# A minibinder against an ABM domain-containing protein

The target was an ABM domain-containing protein.

Target sequence: MLHVPAYITAKPGMREAVLREFRANMPDVHAEEDCIEYVPVVDLPAFGPSQTELGPDTFVVVEKWASPEALRAHAVAPHMRAYSEGTADMIETRVIHVLSPL

Starting binder sequence: SEEEFRRELERRRREMARLKGAVRSKDPEFYELLRSKLERLYRKTVRNARELLKYAESEEEREKYMSGYLRAFLRRSRRLAEAAKERA

Here is the predicted structure of the unmutated complex.
């Protein structure tokens, strides 16, 4: 079981455009055999002072994959290439961590 | 149209299940693996589609998302059918 938080920061004003392309790609990612979770998340509004906010240009993809092999297959999948090419001009930064539970 | 999506998805699930029948007699353990994979794929598709449809802002977006899940299901389930044919 791998946990993968991916922080995607869009260029100013472009987060919703990235999310539209992201959602259009979700069915293909969800159909990948060992994809367990793949969901975009944003700040919960008005949660309170304990929250460190992501900000209005950032969303996080909360991912769970059954194995490193599954994640590697995902990285080279044709639908991921198409998504990456279609969103490249709208994304400022991507920070991805591949994590093992303790 | 969500009802049409569910009906079409179920029809395709049954078609894929029939294509695996030849493996059952030759390799029952592999048959059970394929059946389990198809069932997990089906349940996951229904769940994930239901969740994503909550974000659709128009009937056009709703149809786009449902079409995407149906196409993804068909593409992946055909790979399972190909694996069954190679083993049979």
């Amino acid at each position: 079981m791998l946990h993968v938080p991916a922080y995607i920061t869009a260029k100013p004003g472009m987060r919703e455009a990235v999310l539209r392309e992201f959602r259009a790609n979700m069915p293909d990612v969800h159909a990948e055999e060992d994809c367990i979770e793949y969901v975009p998340v944003v700040d919960l509004p008005a949660f309170g002072p304990s929250q460190t906010e992501l900000g209005p240009d950032t969303f996080v993809v909360v991912e769970k994959w059954a194995s490193p092999e599954a994640l590697r297959a995902h990285a080279v999948a044709p639908h991921m290439r198409a998504y990456s090419e279609g969103t490249a001009d709208m994304i400022e930064t991507r920070v991805i961590h591949v994590l093992s539970p303790l | 149209s969500e009802e049409e999506f569910r009906r079409e998805l179920e029809r395709r699930r049954r078609e894929m299940a029939r294509l695996k029948g030849a493996v059952r007699s030759k390799d029952p353990e592999f048959y059970e693996l394929l059946r389990s994979k198809l069932e997990r794929l089906y349940r996951k598709t229904v769940r994930n589609a239901r969740e994503l449809l909550k974000y659709a802002e128009s009937e056009e977006e709703r149809e786009k998302y449902m079409s995407g899940y149906l196409r993804a299901f068909l593409r992946r389930s055909r790979r399972l059918a190909e694996a069954a044919k190679e083993r049979a």

All structures and binding outcomes described here were predicted by computation, and none was measured experimentally.

## Helix 2 opposite target His30 and Ala31

What Asn48Gly produced in the starting design was weaker predicted binding. Asn48, on the binder's second helix, had rested against target His30, which the glycine only grazed. Binder Arg76 also lost its hydrogen bond to the backbone of target Ala31. Binder Lys44 now leaned on His30, and binder Arg40 and Arg47 formed salt bridges with target Asp34 and Glu37, respectively, but these evidently did not compensate. Glycine probably cost both contact surface and helix stability. The starting sequence remained the working design.

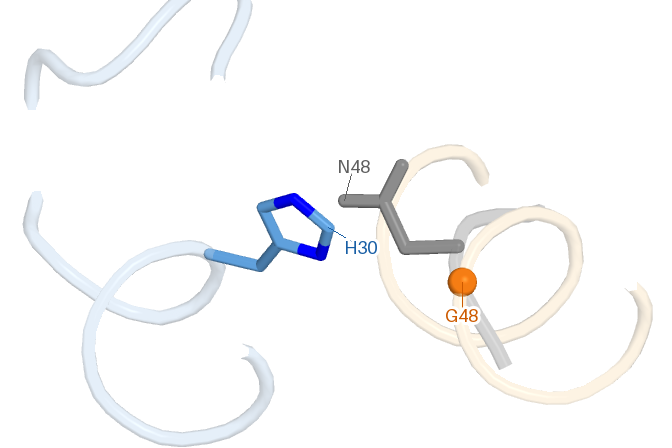
Asn48Gly beside target His30, with the old side chain in gray, the new residue in orange and the target in blue. The close-ups each come from a single predicted structure, whose polar contacts are dashed; only those that persist from model to model count as bonds in the text.

The Leu41Tyr variant, set against the working design, was a weaker predicted binder and was dropped. Leu41, also on helix 2, had sat against target Ala31. The tyrosine instead hydrogen-bonded to target Glu33. Binder Arg76 gained a bond to the backbone of target Glu32, while target Pro27 lost its contact with binder Ala72 and picked up binder Leu52. A leucine against an alanine methyl group is a natural nonpolar match, and it may have been worth more than hydrogen bonds that must compete with water.

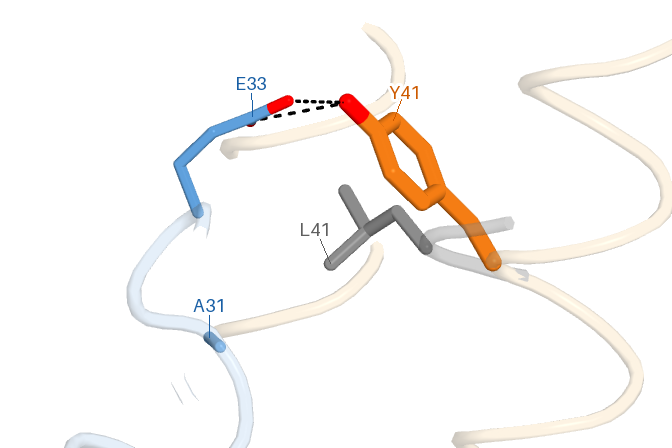
Leu41Tyr with target Ala31 and Glu33.

## Helices 2 and 3 along target Pro27 to Cys35

With Gly68Phe, the binder was predicted to hold the target far more loosely, and the mutation was not kept. Gly68, on helix 3, had only brushed target Pro27. With phenylalanine there, the binder could not be placed reliably on the target, so there were no new contacts to interpret. The likeliest reading is that helix 3 passed too close to the target to leave room for an aromatic ring.

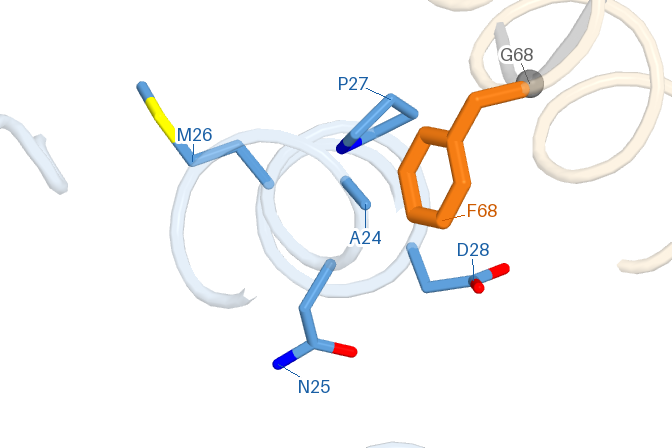
Gly68Phe laid onto the working design's pose, with target Ala24 through Asp28.

Lys44Asp produced weaker modelled binding, so the lysine stayed. From helix 2, Lys44 had hydrogen-bonded to the backbone of target His30, Glu32 and Cys35, where a target helix gives way to a loop. Carbonyl oxygens exposed at the end of a helix suit an ammonium group, which a short, negative aspartate cannot imitate. Asp44 made no lasting contact and the binder shifted, losing its Lys37 salt bridge to target Glu33 and the contacts of its Leu41 and Ala72 with target Ala31 and Pro27. New salt bridges from binder Glu57 and Glu61 to target Arg20, and a contact from binder Leu52 to Pro27, apparently fell short of replacing them.

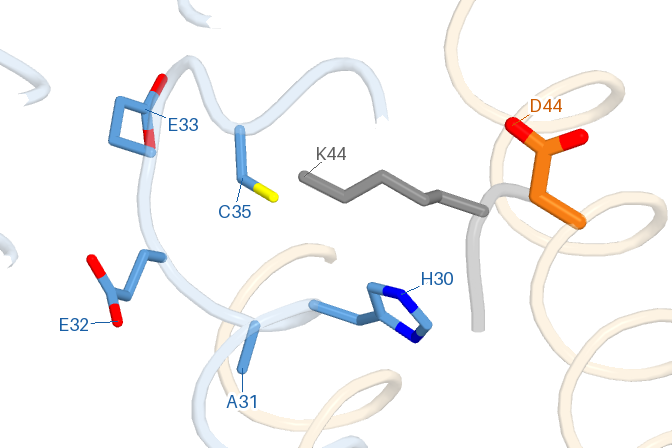
Lys44Asp with target His30, Ala31, Glu32, Glu33 and Cys35.

Compared with the working design, the Arg75His variant was a weaker binder in the prediction and was set aside. Arg75, on helix 3, had formed a salt bridge with target Asp28, whereas the histidine found no consistent partner. No other contact changed, which points to the ion pair itself. Histidine is shorter and mostly uncharged at neutral pH, so it presumably lacked both the reach and the charge.

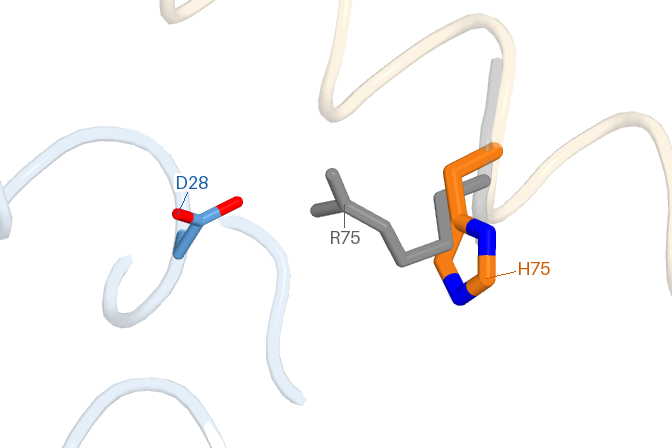
Arg75His with target Asp28.

## Helix 1 and the helix 3 edge of the interface

As for Arg13Tyr, the binder was predicted to grip the target more tightly, and this variant became the working design. Position 13 lay on helix 1, where neither arginine nor tyrosine made a persistent contact with the target. The contacts therefore did not explain the gain. An effect on the binder's own fold is conceivable, but only a guess.

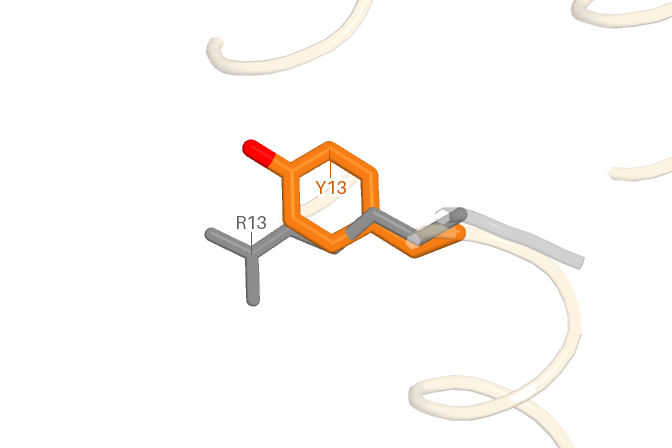
Arg13Tyr, with no target residue near enough to be drawn.

What Arg79Lys produced, on top of Tyr13, was essentially unaltered predicted binding, and it was not carried forward. Neither side chain at this helix 3 position engaged the target steadily, and the exchange preserved the positive charge. Binder Tyr55 came to rest against target Arg23, without evident benefit.

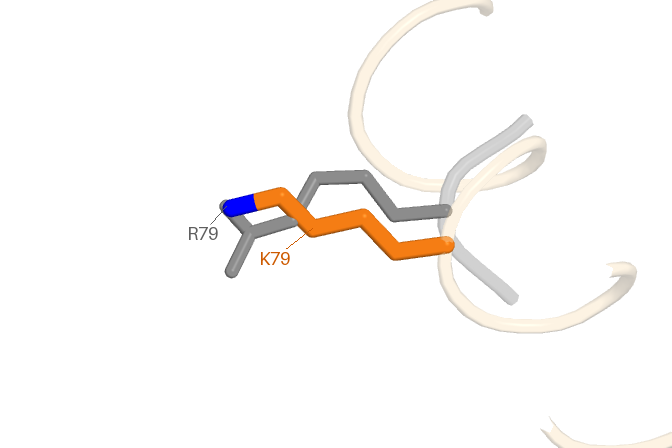
Arg79Lys, with no target residue within drawing range.

The Leu80Tyr variant, set against the working design, was a stronger predicted binder. Leu80, on helix 3, had had no regular partner on the target, but the tyrosine hydrogen-bonded to Glu33 in the target loop, and the other contacts held. Its greater length and terminal hydroxyl plausibly let it reach a carboxylate that leucine could not use. Tyrosine at binder position 41 had found the same glutamate at the expense of existing packing, whereas here nothing was given up. The working design now carried Tyr13 and Tyr80.

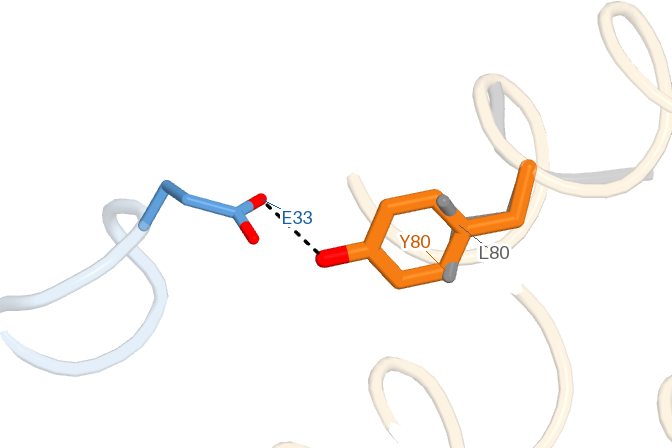
Leu80Tyr with target Glu33.

## The middle and ends of helix 3

With Ala72Gly, the binder held the target far more loosely in the prediction, so alanine was retained. Ala72 had nestled against target Pro27 and Asp28, while the glycine merely skimmed target Ala31. Binder Leu41 also came away from Ala31, although binder Leu52 and Tyr55 gained contacts with target Pro27 and Arg23, respectively. The alanine methyl probably filled a small space between the helices, and glycine may also have made helix 3 less stable.

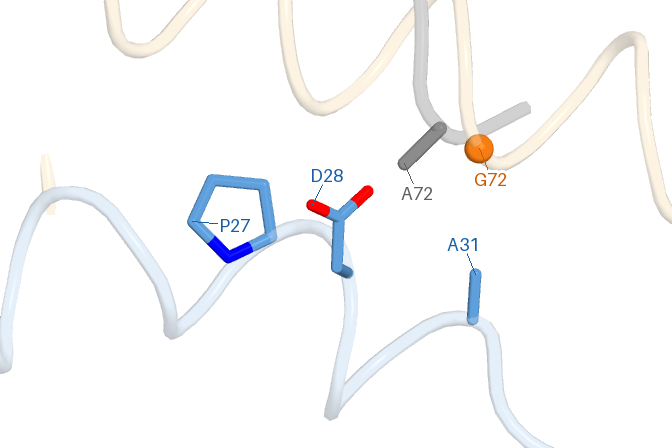
Ala72Gly with target Pro27, Asp28 and Ala31.

Glu59Pro left computed binding about where it was and was not adopted. Position 59 lay near the start of helix 3, and neither residue kept up any contact with the target. Proline usually disrupts the middle of a helix but is often accepted in the first turn, which may be why it was tolerated.

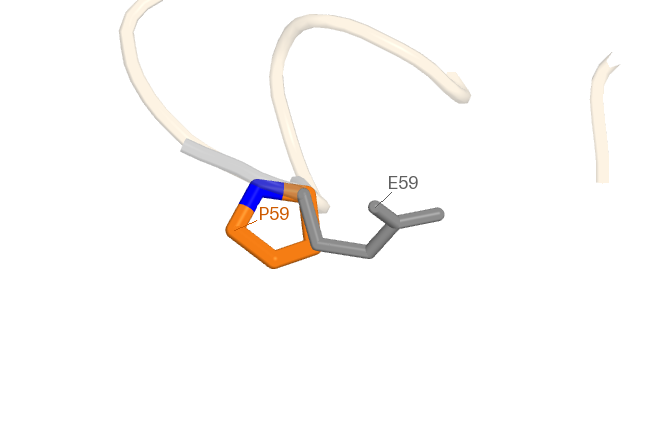
Glu59Pro, with no target residue close enough to appear.

The Glu86Ala variant was predicted to be roughly equivalent to the working design, which stayed as it was. At the far end of helix 3, neither glutamate nor alanine had a stable target contact. Alanine is comfortable in a helix, and the lost charge seemed to matter little there.

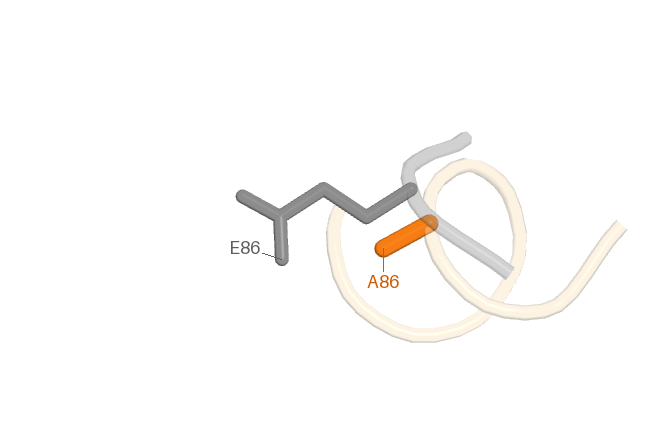
Glu86Ala, with no target residue in drawing range.

## Around target Glu33 and the helix that precedes it

In the case of Lys37Thr, the predicted hold on the target was far looser, and the variant was discarded. Lys37, on helix 2, had lain against target Glu33 and formed a salt bridge with it. Threonine made no sustained contact, and the hydrogen bonds from binder Tyr80 to Glu33 and from binder Arg76 to the target Ala31 backbone disappeared too. The long, positive lysine may have steadied this part of the interface in a way that a short, neutral side chain could not.

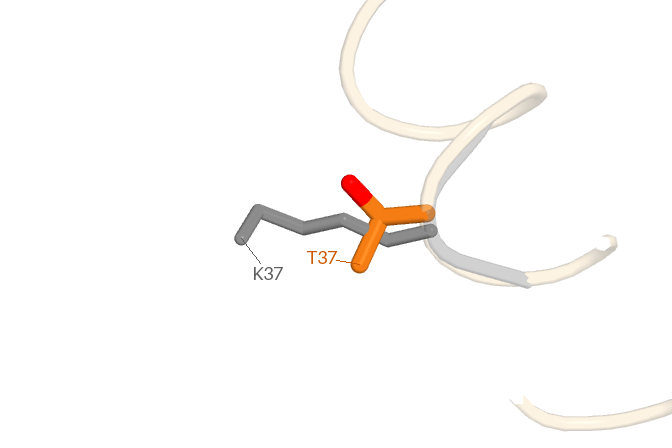
Lys37Thr, with the earlier binder laid onto the new pose and no target residue near enough to draw.

What Arg76Asn produced was little change in predicted binding, and the working design kept its arginine. On helix 3, Arg76 had hydrogen-bonded to the backbone of target Ala31, and the asparagine settled against that residue instead. The bond from binder Tyr80 to target Glu33 was also lost. Perhaps the new packing made up the difference, or perhaps that bond was not the whole reason for the earlier gain from Tyr80.

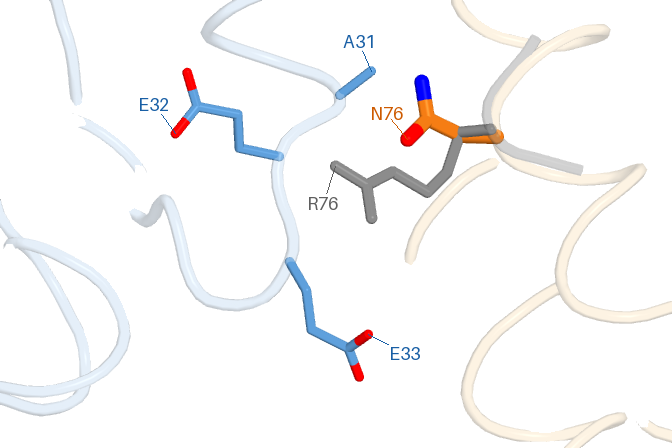
Arg76Asn with target Ala31, Glu32 and Glu33.

Set against the working design, the Lys37His variant was a weaker modelled binder and was not kept. Histidine still reached target Glu33, but offered a hydrogen bond in place of the lysine's packing and salt bridge. Binder Arg40, a turn further along helix 2, formed its own salt bridge to that glutamate. This partial replacement may explain why the penalty was smaller than with threonine.

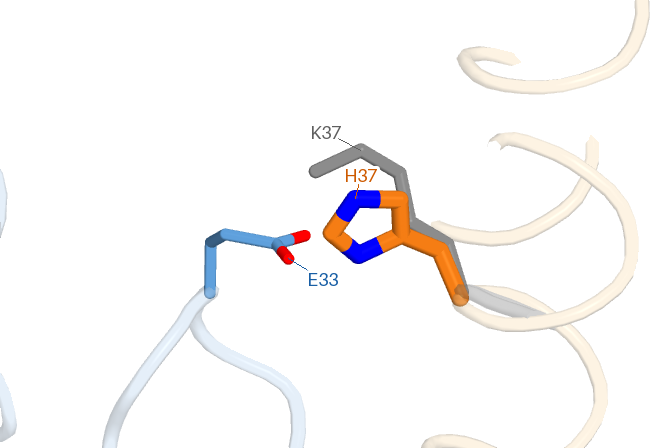
Lys37His with target Glu33.

With Arg40Leu, the binder was expected to hold the target much as the working design did, and the mutation was left out. Arg40 had made only glancing contact with target Glu33, and leucine made none that lasted. With binder Lys37 already paired to the glutamate, a second positive charge nearby appeared dispensable.

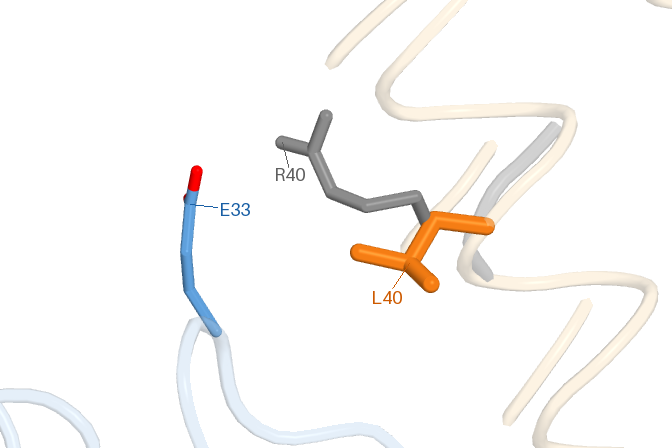
Arg40Leu with target Glu33.

Tyr80Glu produced far weaker predicted binding, so Tyr80 stayed. Where the tyrosine had hydrogen-bonded to target Glu33, the new glutamate brought a negative charge close to it. Binder Arg76 also lost its bond to the target Ala31 backbone. Both bonds had vanished in the Arg76Asn variant at little cost, which makes repulsion between the carboxylates the more likely cause of so large a drop.

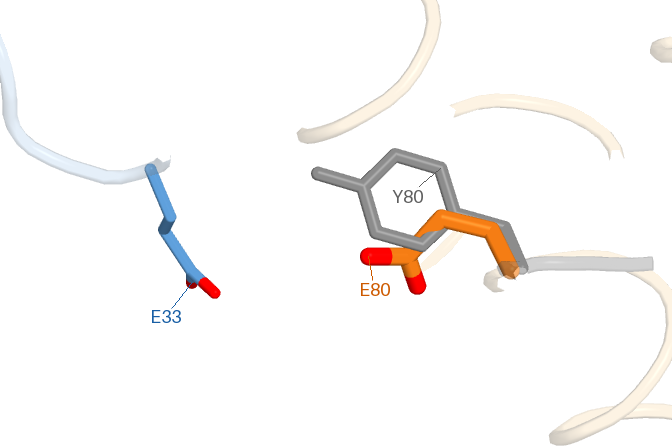
Tyr80Glu with target Glu33.

The Lys37Phe variant was a far weaker predicted binder than the working design and was rejected. Phenylalanine kept neither the salt bridge nor the packing with target Glu33, and the binder moved on the target. Its Leu41 left target Ala31, and its Lys44 lost the backbone bonds to target His30 and Glu32. In the shifted pose, binder Leu52 met target Pro27, binder Tyr55 met target Arg23, and binder Glu57 paired with target Arg20. Taken with threonine and histidine, this suggested that position 37 needed a polar group able to reach Glu33, preferably a charged one.

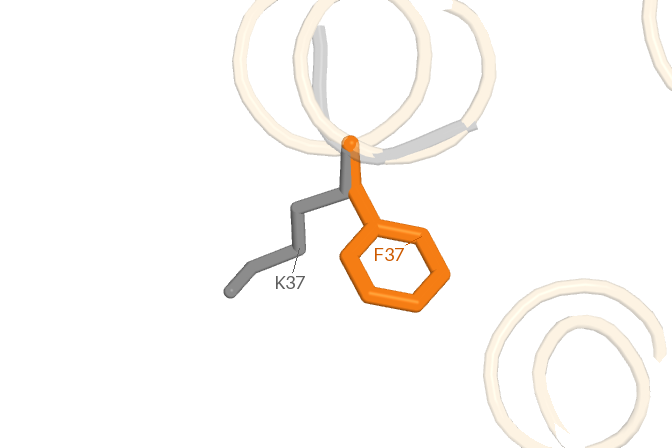
Lys37Phe, with the earlier binder laid onto the new pose and no target residue close enough to show.

As for Ala72Leu, the binder was predicted to hold the target far more loosely, and alanine again stayed. The snug fit of Ala72 against target Pro27 and Asp28 gave way to a complex with no trustworthy arrangement. Leucine was probably too large for the space. Since glycine had also fared badly, the site seemed to have room for a methyl group and little more.

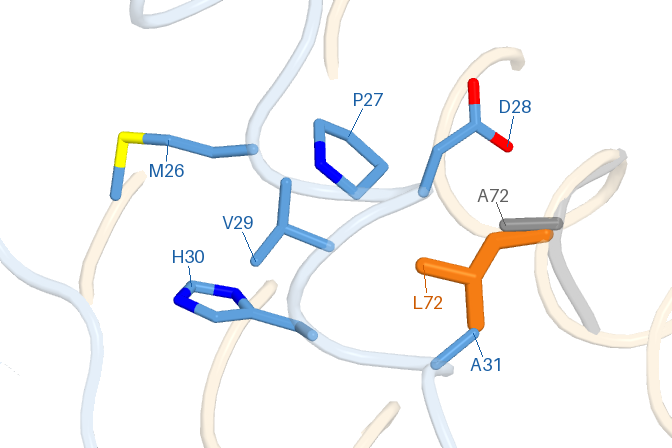
Ala72Leu laid onto the working design's pose, with target Met26 through Ala31.

## The interface as a whole

The best design carried Arg13Tyr and Leu80Tyr. It was predicted to bind far better than the starting design, and its interface was modelled with confidence.

Final binder sequence: SEEEFRRELERRYREMARLKGAVRSKDPEFYELLRSKLERLYRKTVRNARELLKYAESEEEREKYMSGYLRAFLRRSRRYAEAAKERA

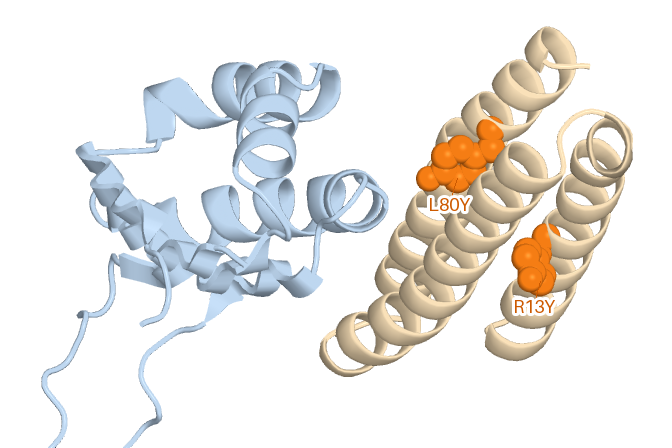
The final complex, with the target in pale blue, the binder in pale orange and the side chains that differ from the start as orange spheres.

The predictions favored a binder that met the target's acidic helix end and loop with long, positive side chains: Lys37 for target Glu33, Lys44 for the backbone of target His30, Glu32 and Cys35, and Arg75 for target Asp28. They also favored a tyrosine at binder position 80 within reach of Glu33, and another at position 13 for reasons the contacts did not reveal.

Close packing mattered as well. The preferred binder residues were leucine at 41 against target Ala31, asparagine at 48 against target His30, and the small Gly68 and Ala72 beside target Pro27. The final interface also included binder Leu52 against target Arg23 and Met26, binder Tyr65 against Arg23, and binder Tyr69 against Pro27 and hydrogen-bonded to His30, though these positions were never varied. Binder positions 40, 59, 76, 79 and 86 each tolerated the one substitution tried.

The predictions argued against bulk at binder positions 68 and 72, glycine at 48 or 72, tyrosine at 41, acidic side chains at 44 or 80, and giving up the positive charge at 37 or 75. They favored adding a polar contact at the edge of the interface while leaving the existing packing and charge pairs in place.